The target is a bacterial protein containing an IrrE N-terminal-like domain. Its binding site combines a largely nonpolar patch of strands with neighbouring loops that carry several charged side chains.

Target sequence: MKDLARRVRAEYGLASCCVRKSDLRRIYKDQGVRIDIWPYKLKEVRGAYFRDHLGPTVMVAKLPNDPFVFTLAHELKHHLFDHGVAIAPCGARNQSEHIEIGAEIFAAELLFPEADFSRMMCDLGVGKGTCAPRHIIELKRRTRTTLSYLGLVKRAEFLGLAAAGSLPRAGWKTLEEKLYGVPFYKQSARR

Starting minibinder, 64 residues: DEDDRVERFRRRRIIRILIFELESLIRRLRDAIKSGNPNDPEIQKLIKQIIEVIKLLIELMKQR

The predicted pose of the binder on its target:
Amino acid sequence: MKDLARRVRAEYGLASCCVRKSDLRRIYKDQGVRIDIWPYKLKEVRGAYFRDHLGPTVMVAKLPNDPFVFTLAHELKHHLFDHGVAIAPCGARNQSEHIEIGAEIFAAELLFPEADFSRMMCDLGVGKGTCAPRHIIELKRRTRTTLSYLGLVKRAEFLGLAAAGSLPRAGWKTLEEKLYGVPFYKQSARR
Amino acid sequence: DEDDRVERFRRRRIIRILIFELESLIRRLRDAIKSGNPNDPEIQKLIKQIIEVIKLLIELMKQR
Repeated sequence: MKDLARRVRAEYGLASCCVRKSDLRRIYKDQGVRIDIWPYKLKEVRGAYFRDHLGPTVMVAKLPNDPFVFTLAHELKHHLFDHGVAIAPCGARNQSEHIEIGAEIFAAELLFPEADFSRMMCDLGVGKGTCAPRHIIELKRRTRTTLSYLGLVKRAEFLGLAAAGSLPRAGWKTLEEKLYGVPFYKQSARR
Repeated sequence: DEDDRVERFRRRRIIRILIFELESLIRRLRDAIKSGNPNDPEIQKLIKQIIEVIKLLIELMKQR
């Protein structure tokens, strides 16, 4: 899955850890995949890939920017590499099978390459088991990655940089403001 | 015609999404009931969500 994501990144000139909605929309346009946003507030399913007589289509919930981008990256894997699957709902419990795990790995690598993550963490002085919340926040600030704070935490745990459960699950915006202050336009220039 | 064809396929897609949603909610309800607390507010929340999905399915299936 990671090699497939790296090939897609190269094909579309994705050079950074900041893959945006516009990048995914450009790839979808080139691939002829339509995006259809559904109006329902569902709890389990976030998106689904369809290959039928109307052509390839991703139907997706109305989501905040970063989950939306991740869902598009996830469903792109189904379009590109899961050709034997006519319908692939995302977010349902049955969707945690091999195919859905592969799409999660693909999406994470597409949005933020693991090698870049490892290198940047090394540059911040992070070794085995030493990743702290400040390192995740610094990484997100430096890269503007669309991978969520939880996605970054999962990556750090997978790589052995943080022990499982050692990093916060929520409150990341508050932590960021404690470390770096309020947004620039609110700051006063004083001694 | 073409508008009818597009709407028919879109409706079929939405129906399939709602069926997956319903299946997932029912599974969660079963698991919550098996945990043994019949007064768990999660159970009532799941029942309400399941009813809403069923209402949507009925509405879509009425449309031709």

The binder's first helix lies across target W38, A48, F50 and M59 and meets the target loop from Y40 to V45, which the second helix also touches. All structures and outcomes here are predictions, with no measurements behind them. Each step mutates the best design so far, called the parent. Residues belong to the binder unless marked as the target's.

Is the V6E, F20K, E21D, R28K variant predicted to retain less affinity than the starting design?

Result: Yes, far less. On the first helix, E6 trades contact with target L54 for a salt bridge to target R34, and K20 only grazes target P89, where F20 rested. The shorter D21 loses a hydrogen bond to the backbone of target K43, while K28 preserves the salt bridge to target E44. No single mutation can be blamed.

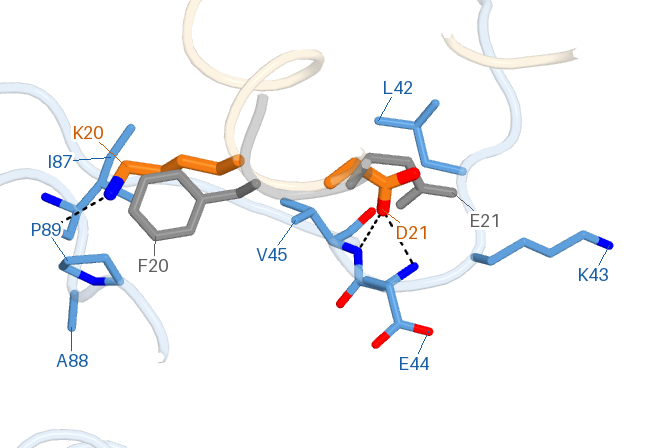
E21D and F20K near target L42 to V45 and P89, with old side chains gray, new ones orange and target residues blue. In every panel, a dashed line is a polar contact in that particular model; only those that persist from model to model count as bonds in the text.

Could E21D with E23R weaken the interaction?

Result: Yes, weaker binding is predicted. Position 23 has no lasting target contact either way. D21 still bonds to the backbone of target E44 and V45 but again lets go of target K43, which may account for the cost.

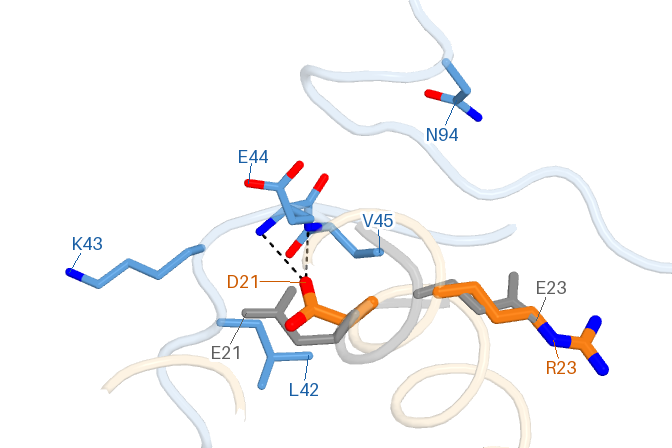
E21D and E23R with target L42 to V45 and N94.

In the model, do E21D and Q49N tighten or loosen the complex?

Result: They loosen it. This time D21 keeps the glutamate's backbone bonds, and N49, on the second helix, touches target K43 as Q49 does. The contacts do not explain the decline.

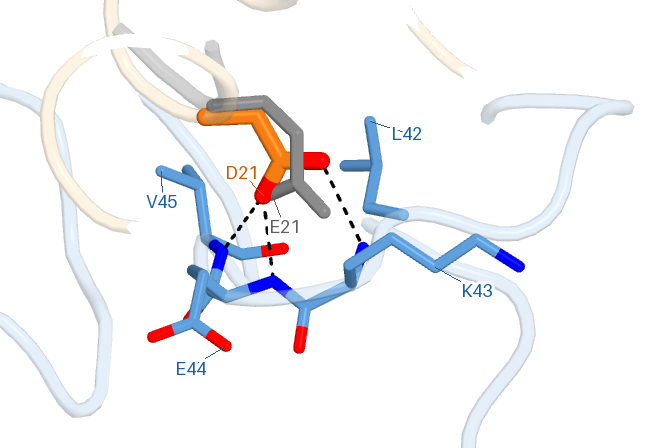
E21D beside target L42, K43, E44 and V45.

Should a variant with F9L, F20I, E21P and Q49F hold less affinity than the parent?

Result: Yes, much less is expected, and no reliable bound structure emerges. Proline cannot supply E21's side-chain hydrogen bonds and tends to disrupt a helix, making it a plausible but unproven culprit.

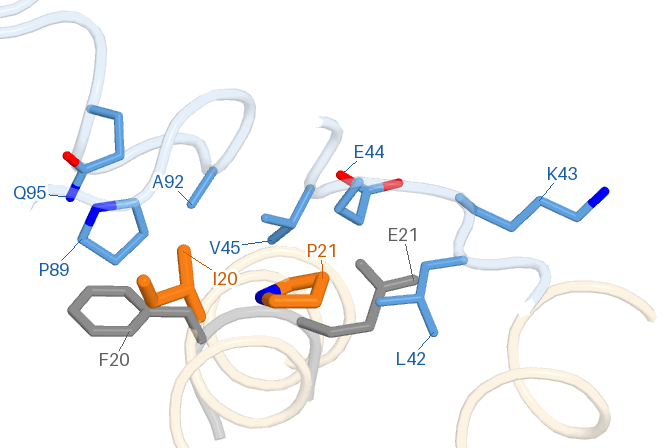
E21P and F20I overlaid on the parent's pose, near target L42 to V45 and P89.

Might R13L and L25A weaken the hold on the target?

Result: Yes, the modelled hold is weaker. R13 does two jobs: it lies against target F50, L54 and M59, and it makes a salt bridge to target D52 plus hydrogen bonds to target T57 and the G55 backbone. Leucine keeps only part of the nonpolar contact. A25 also largely withdraws from target E44, so both mutations may contribute.

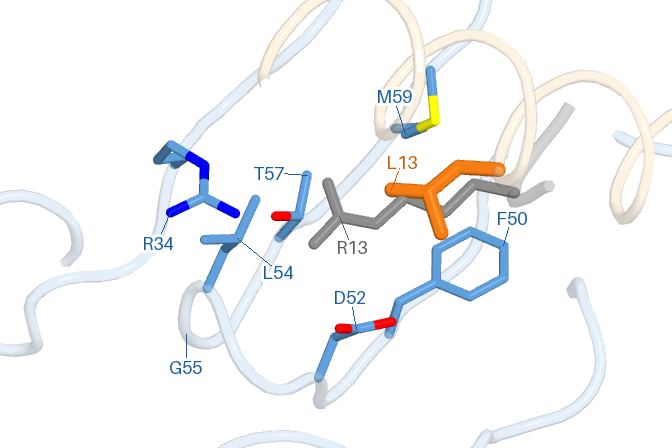
R13L among target F50, D52, T57 and M59.

Do R13V and R16L make the computed complex tighter or looser?

Result: Much looser. V13 touches target F50 and I87 but lacks arginine's polar bonds, and L16 scarcely reaches target I87, which R16 contacts. Nearby I17 loses target F50 and M59, suggesting that the disturbance spreads along the helix.

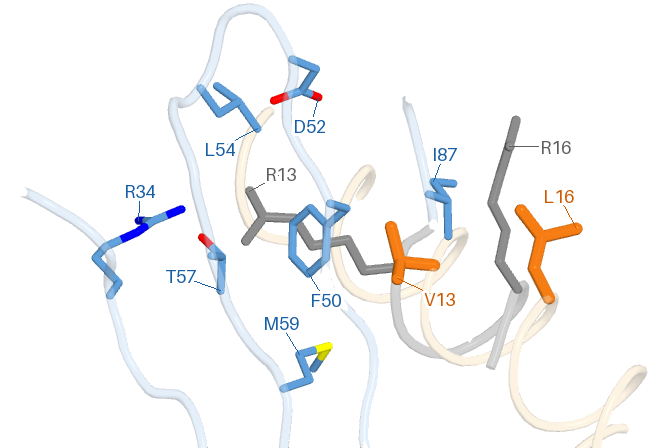
R13V and R16L near target F50, D52, M59 and I87.

Does predicted affinity fall with F9Y, R13L, E21F and R28H?

Result: Yes, steeply, and the binder cannot be placed with confidence. Nonpolar side chains replace both R13 and E21, so a reasonable inference is that the first helix loses polar attachments at two separate parts of the site.

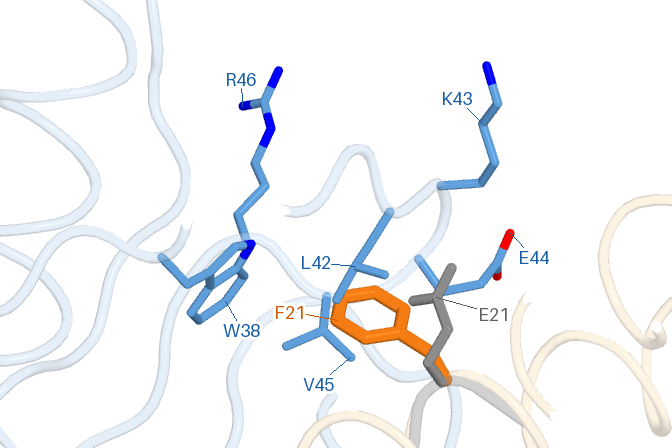
E21F overlaid on the parent's pose, beside target W38 and L42 to R46.

Could F9V, F20K, E21D and L56Y weaken the interaction?

Result: Unlikely; they are predicted to strengthen it, and this variant becomes the parent. On the second helix, the larger Y56 keeps target Y40 and also reaches target L42. V9 retains target L54 but loses target H53, K20 shifts from target P89 to I87, and the backbone bonds from D21 to target K43 and from R13 to target G55 disappear.

Broader coverage of the loop by tyrosine may outweigh these losses, though its effect is not isolated. F20K and E21D also occur in the first step, so a poor combination need not condemn each of its members.

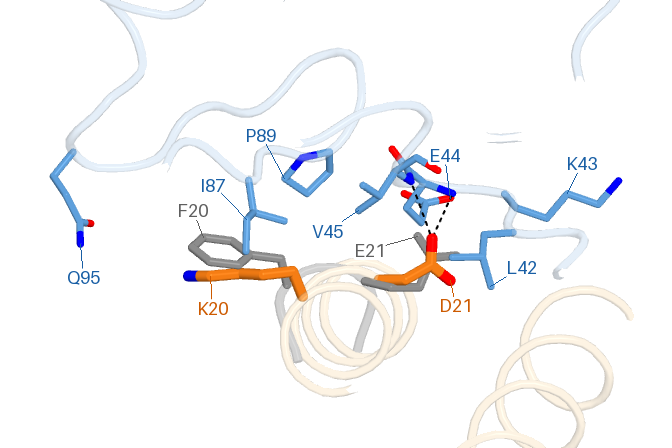
E21D and F20K near target L42 to V45, I87 and P89.

In the model, do R10F, R13K, S24A and Q49D tighten or loosen the complex?

Result: They loosen it greatly, leaving no dependable pose. Phenylalanine cannot replace R10's salt bridge to target D36, nor alanine S24's hydrogen bond to target E44. Lysine keeps R13's charge but offers less reach and fewer bonding directions. Any of these could matter, as could the new acid near target K43.

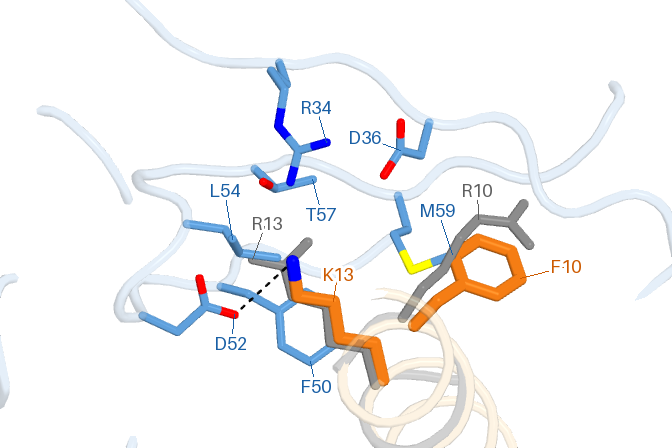
R13K and R10F with target D36, F50, D52 and T57.

Is the R13F, R27D variant expected to retain less affinity than the parent?

Result: Yes, far less. F13 spreads over target W38, A48, F50, M59 and I87, but gives up the bonds to target D52 and T57, and I17 loses target F50 and M59. Position 27 stays at the fringe. The ring seems to compete with its own neighbour for the nonpolar patch.

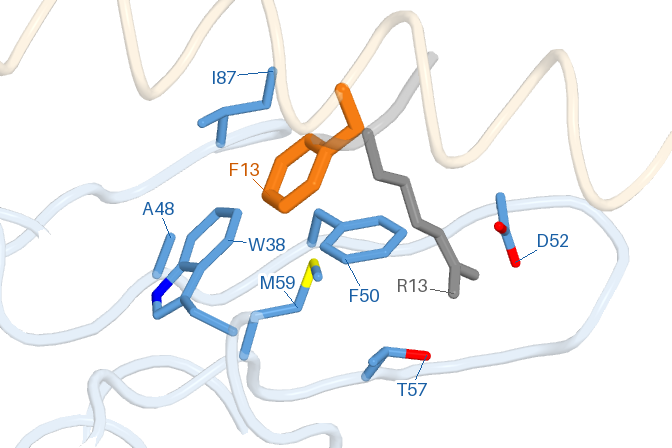
R13F among target W38, A48, F50, D52 and M59.

Might R10Y, R13M, I17L and R28K weaken binding?

Result: Yes, severely in the prediction, which settles on no trustworthy arrangement. Uncharged residues at 10 and 13 cannot form salt bridges with target D36 and D52, a likely cost. The effects of the milder I17L and R28K cannot be separated out.

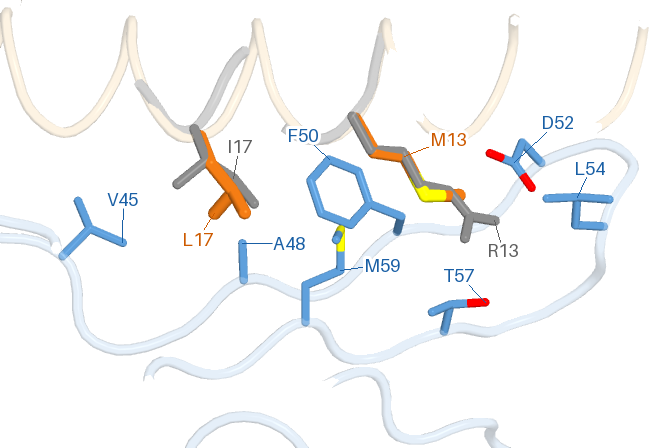
I17L and R13M near target V45, A48, F50, D52 and M59.

Do I14L and L18I tighten or loosen the modelled complex?

Result: They tighten it, and both pass into the new parent. L14 keeps target Y40 and M59, while position 18 moves from target L42 to Y40. D21 regains its backbone bond to target K43, which L25 now touches too. These first-helix mutations change branching without changing size, so they may let the helix sit more snugly against the loop.

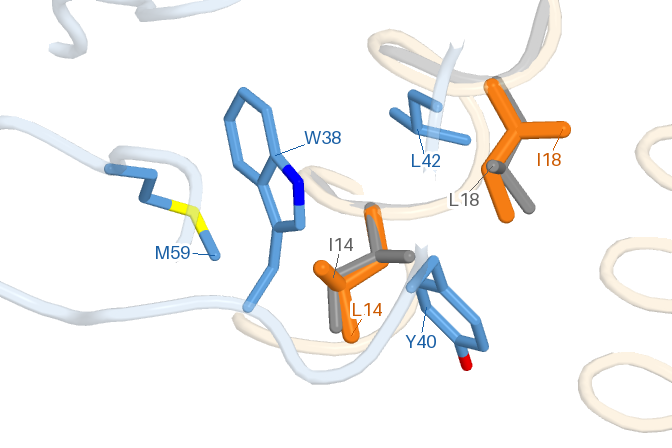
I14L and L18I with target W38, Y40, L42 and M59.

Does the I17W, R27A variant keep less computed affinity than the parent?

Result: Yes, much less. Position 27 has no stable contact before or after. W17 reaches new partners and bonds to the backbone of target V45, yet it leaves target F50 and I87. Meanwhile L14 and I18 lose target Y40, and K20 loses target I87. The bulky ring probably gains its contacts by unseating its neighbours.

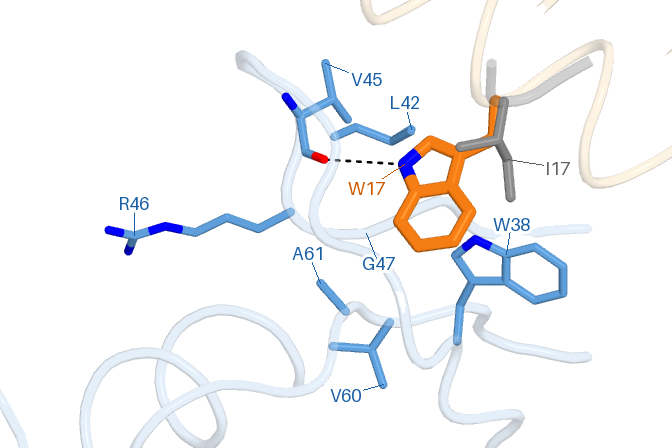
I17W among target W38, L42, V45, G47 and A61.

Could R10E, L25N, E52L and Y56W weaken the interaction?

Result: Yes, a large loss is predicted, with the binding geometry left uncertain. R10E puts a negative charge opposite target D36, and E52L removes the acid that pairs with target K43. In the parent, Y56 bonds to the backbone of target K41 and L25 rests against target K43 and E44; those contacts may suffer too.

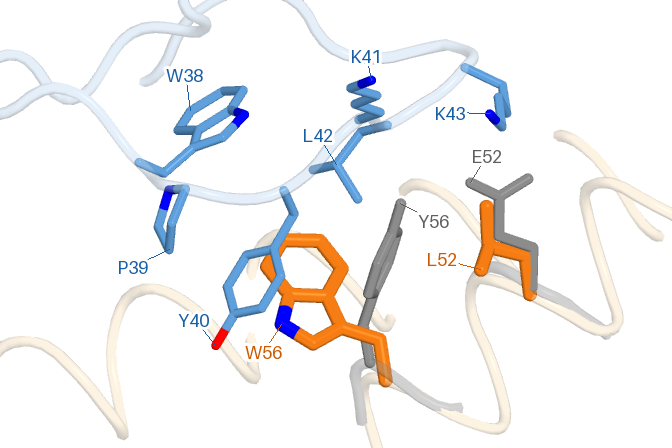
Y56W and E52L overlaid on the parent's pose, beside target Y40 to K43.

In the model, do R13K, I18A, S24M and E52D tighten or loosen the complex?

Result: They loosen it sharply, and no convincing pose remains. Judging from the parent, shorter side chains at 13, 18 and 52 may fall short of target D52, Y40 and K43, respectively. Methionine also lacks the hydroxyl that S24 offers target E44.

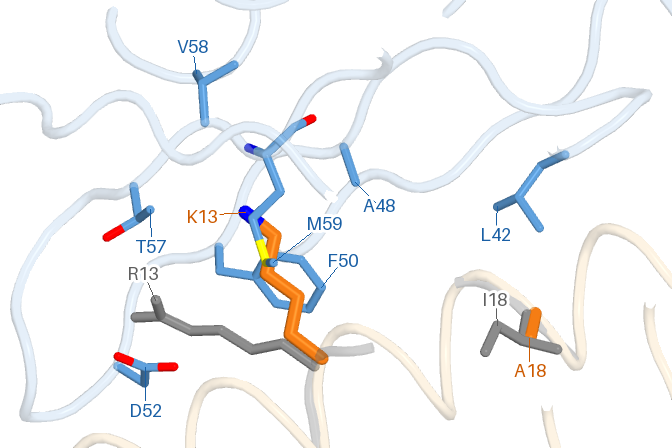
R13K and I18A overlaid on the parent's pose, near target L42, F50, D52 and T57.

The best design comes from the twelfth step. It carries F9V, I14L, L18I, F20K, E21D and L56Y, and is predicted to bind better than the start, with a confidently modelled interface.

Final sequence: DEDDRVERVRRRRLIRIIIKDLESLIRRLRDAIKSGNPNDPEIQKLIKQIIEVIKYLIELMKQR

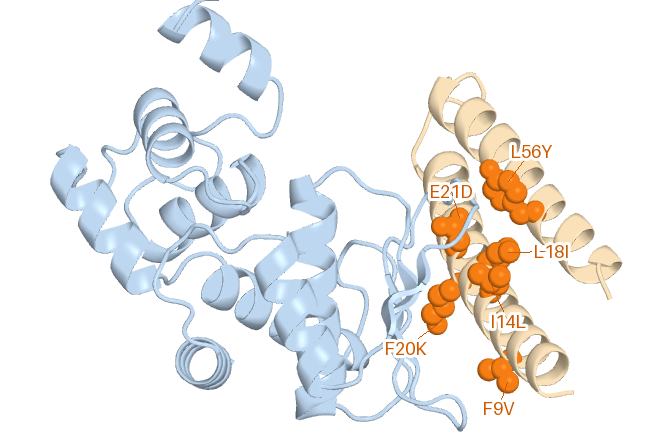
The final complex, with the target pale blue, the binder pale orange and side chains that differ from the start as orange spheres.

For this target, the predictions favor medium-sized nonpolar side chains in the middle of the first helix: I17 on the patch around target F50 and M59, with L14 and I18 against target Y40. They favor arginine at 13, which combines nonpolar contact with bonds to target D52 and T57; every variant replacing it fares worse, though each carries other mutations too.

Around this centre, the preferred design pairs R10 with target D36, an acid at 21 with the backbone of target K43 to V45, and S24 and R28 with target E44. Aspartate at 21 is not shown to be better than glutamate in itself. The second helix adds E52 opposite target K43 and Y56 along target Y40 to L42.

The predictions argue against combinations that strip away these polar partners, put proline or phenylalanine at 21, or place a large ring at 13 or 17, where new contacts appear to come at the expense of neighbouring residues.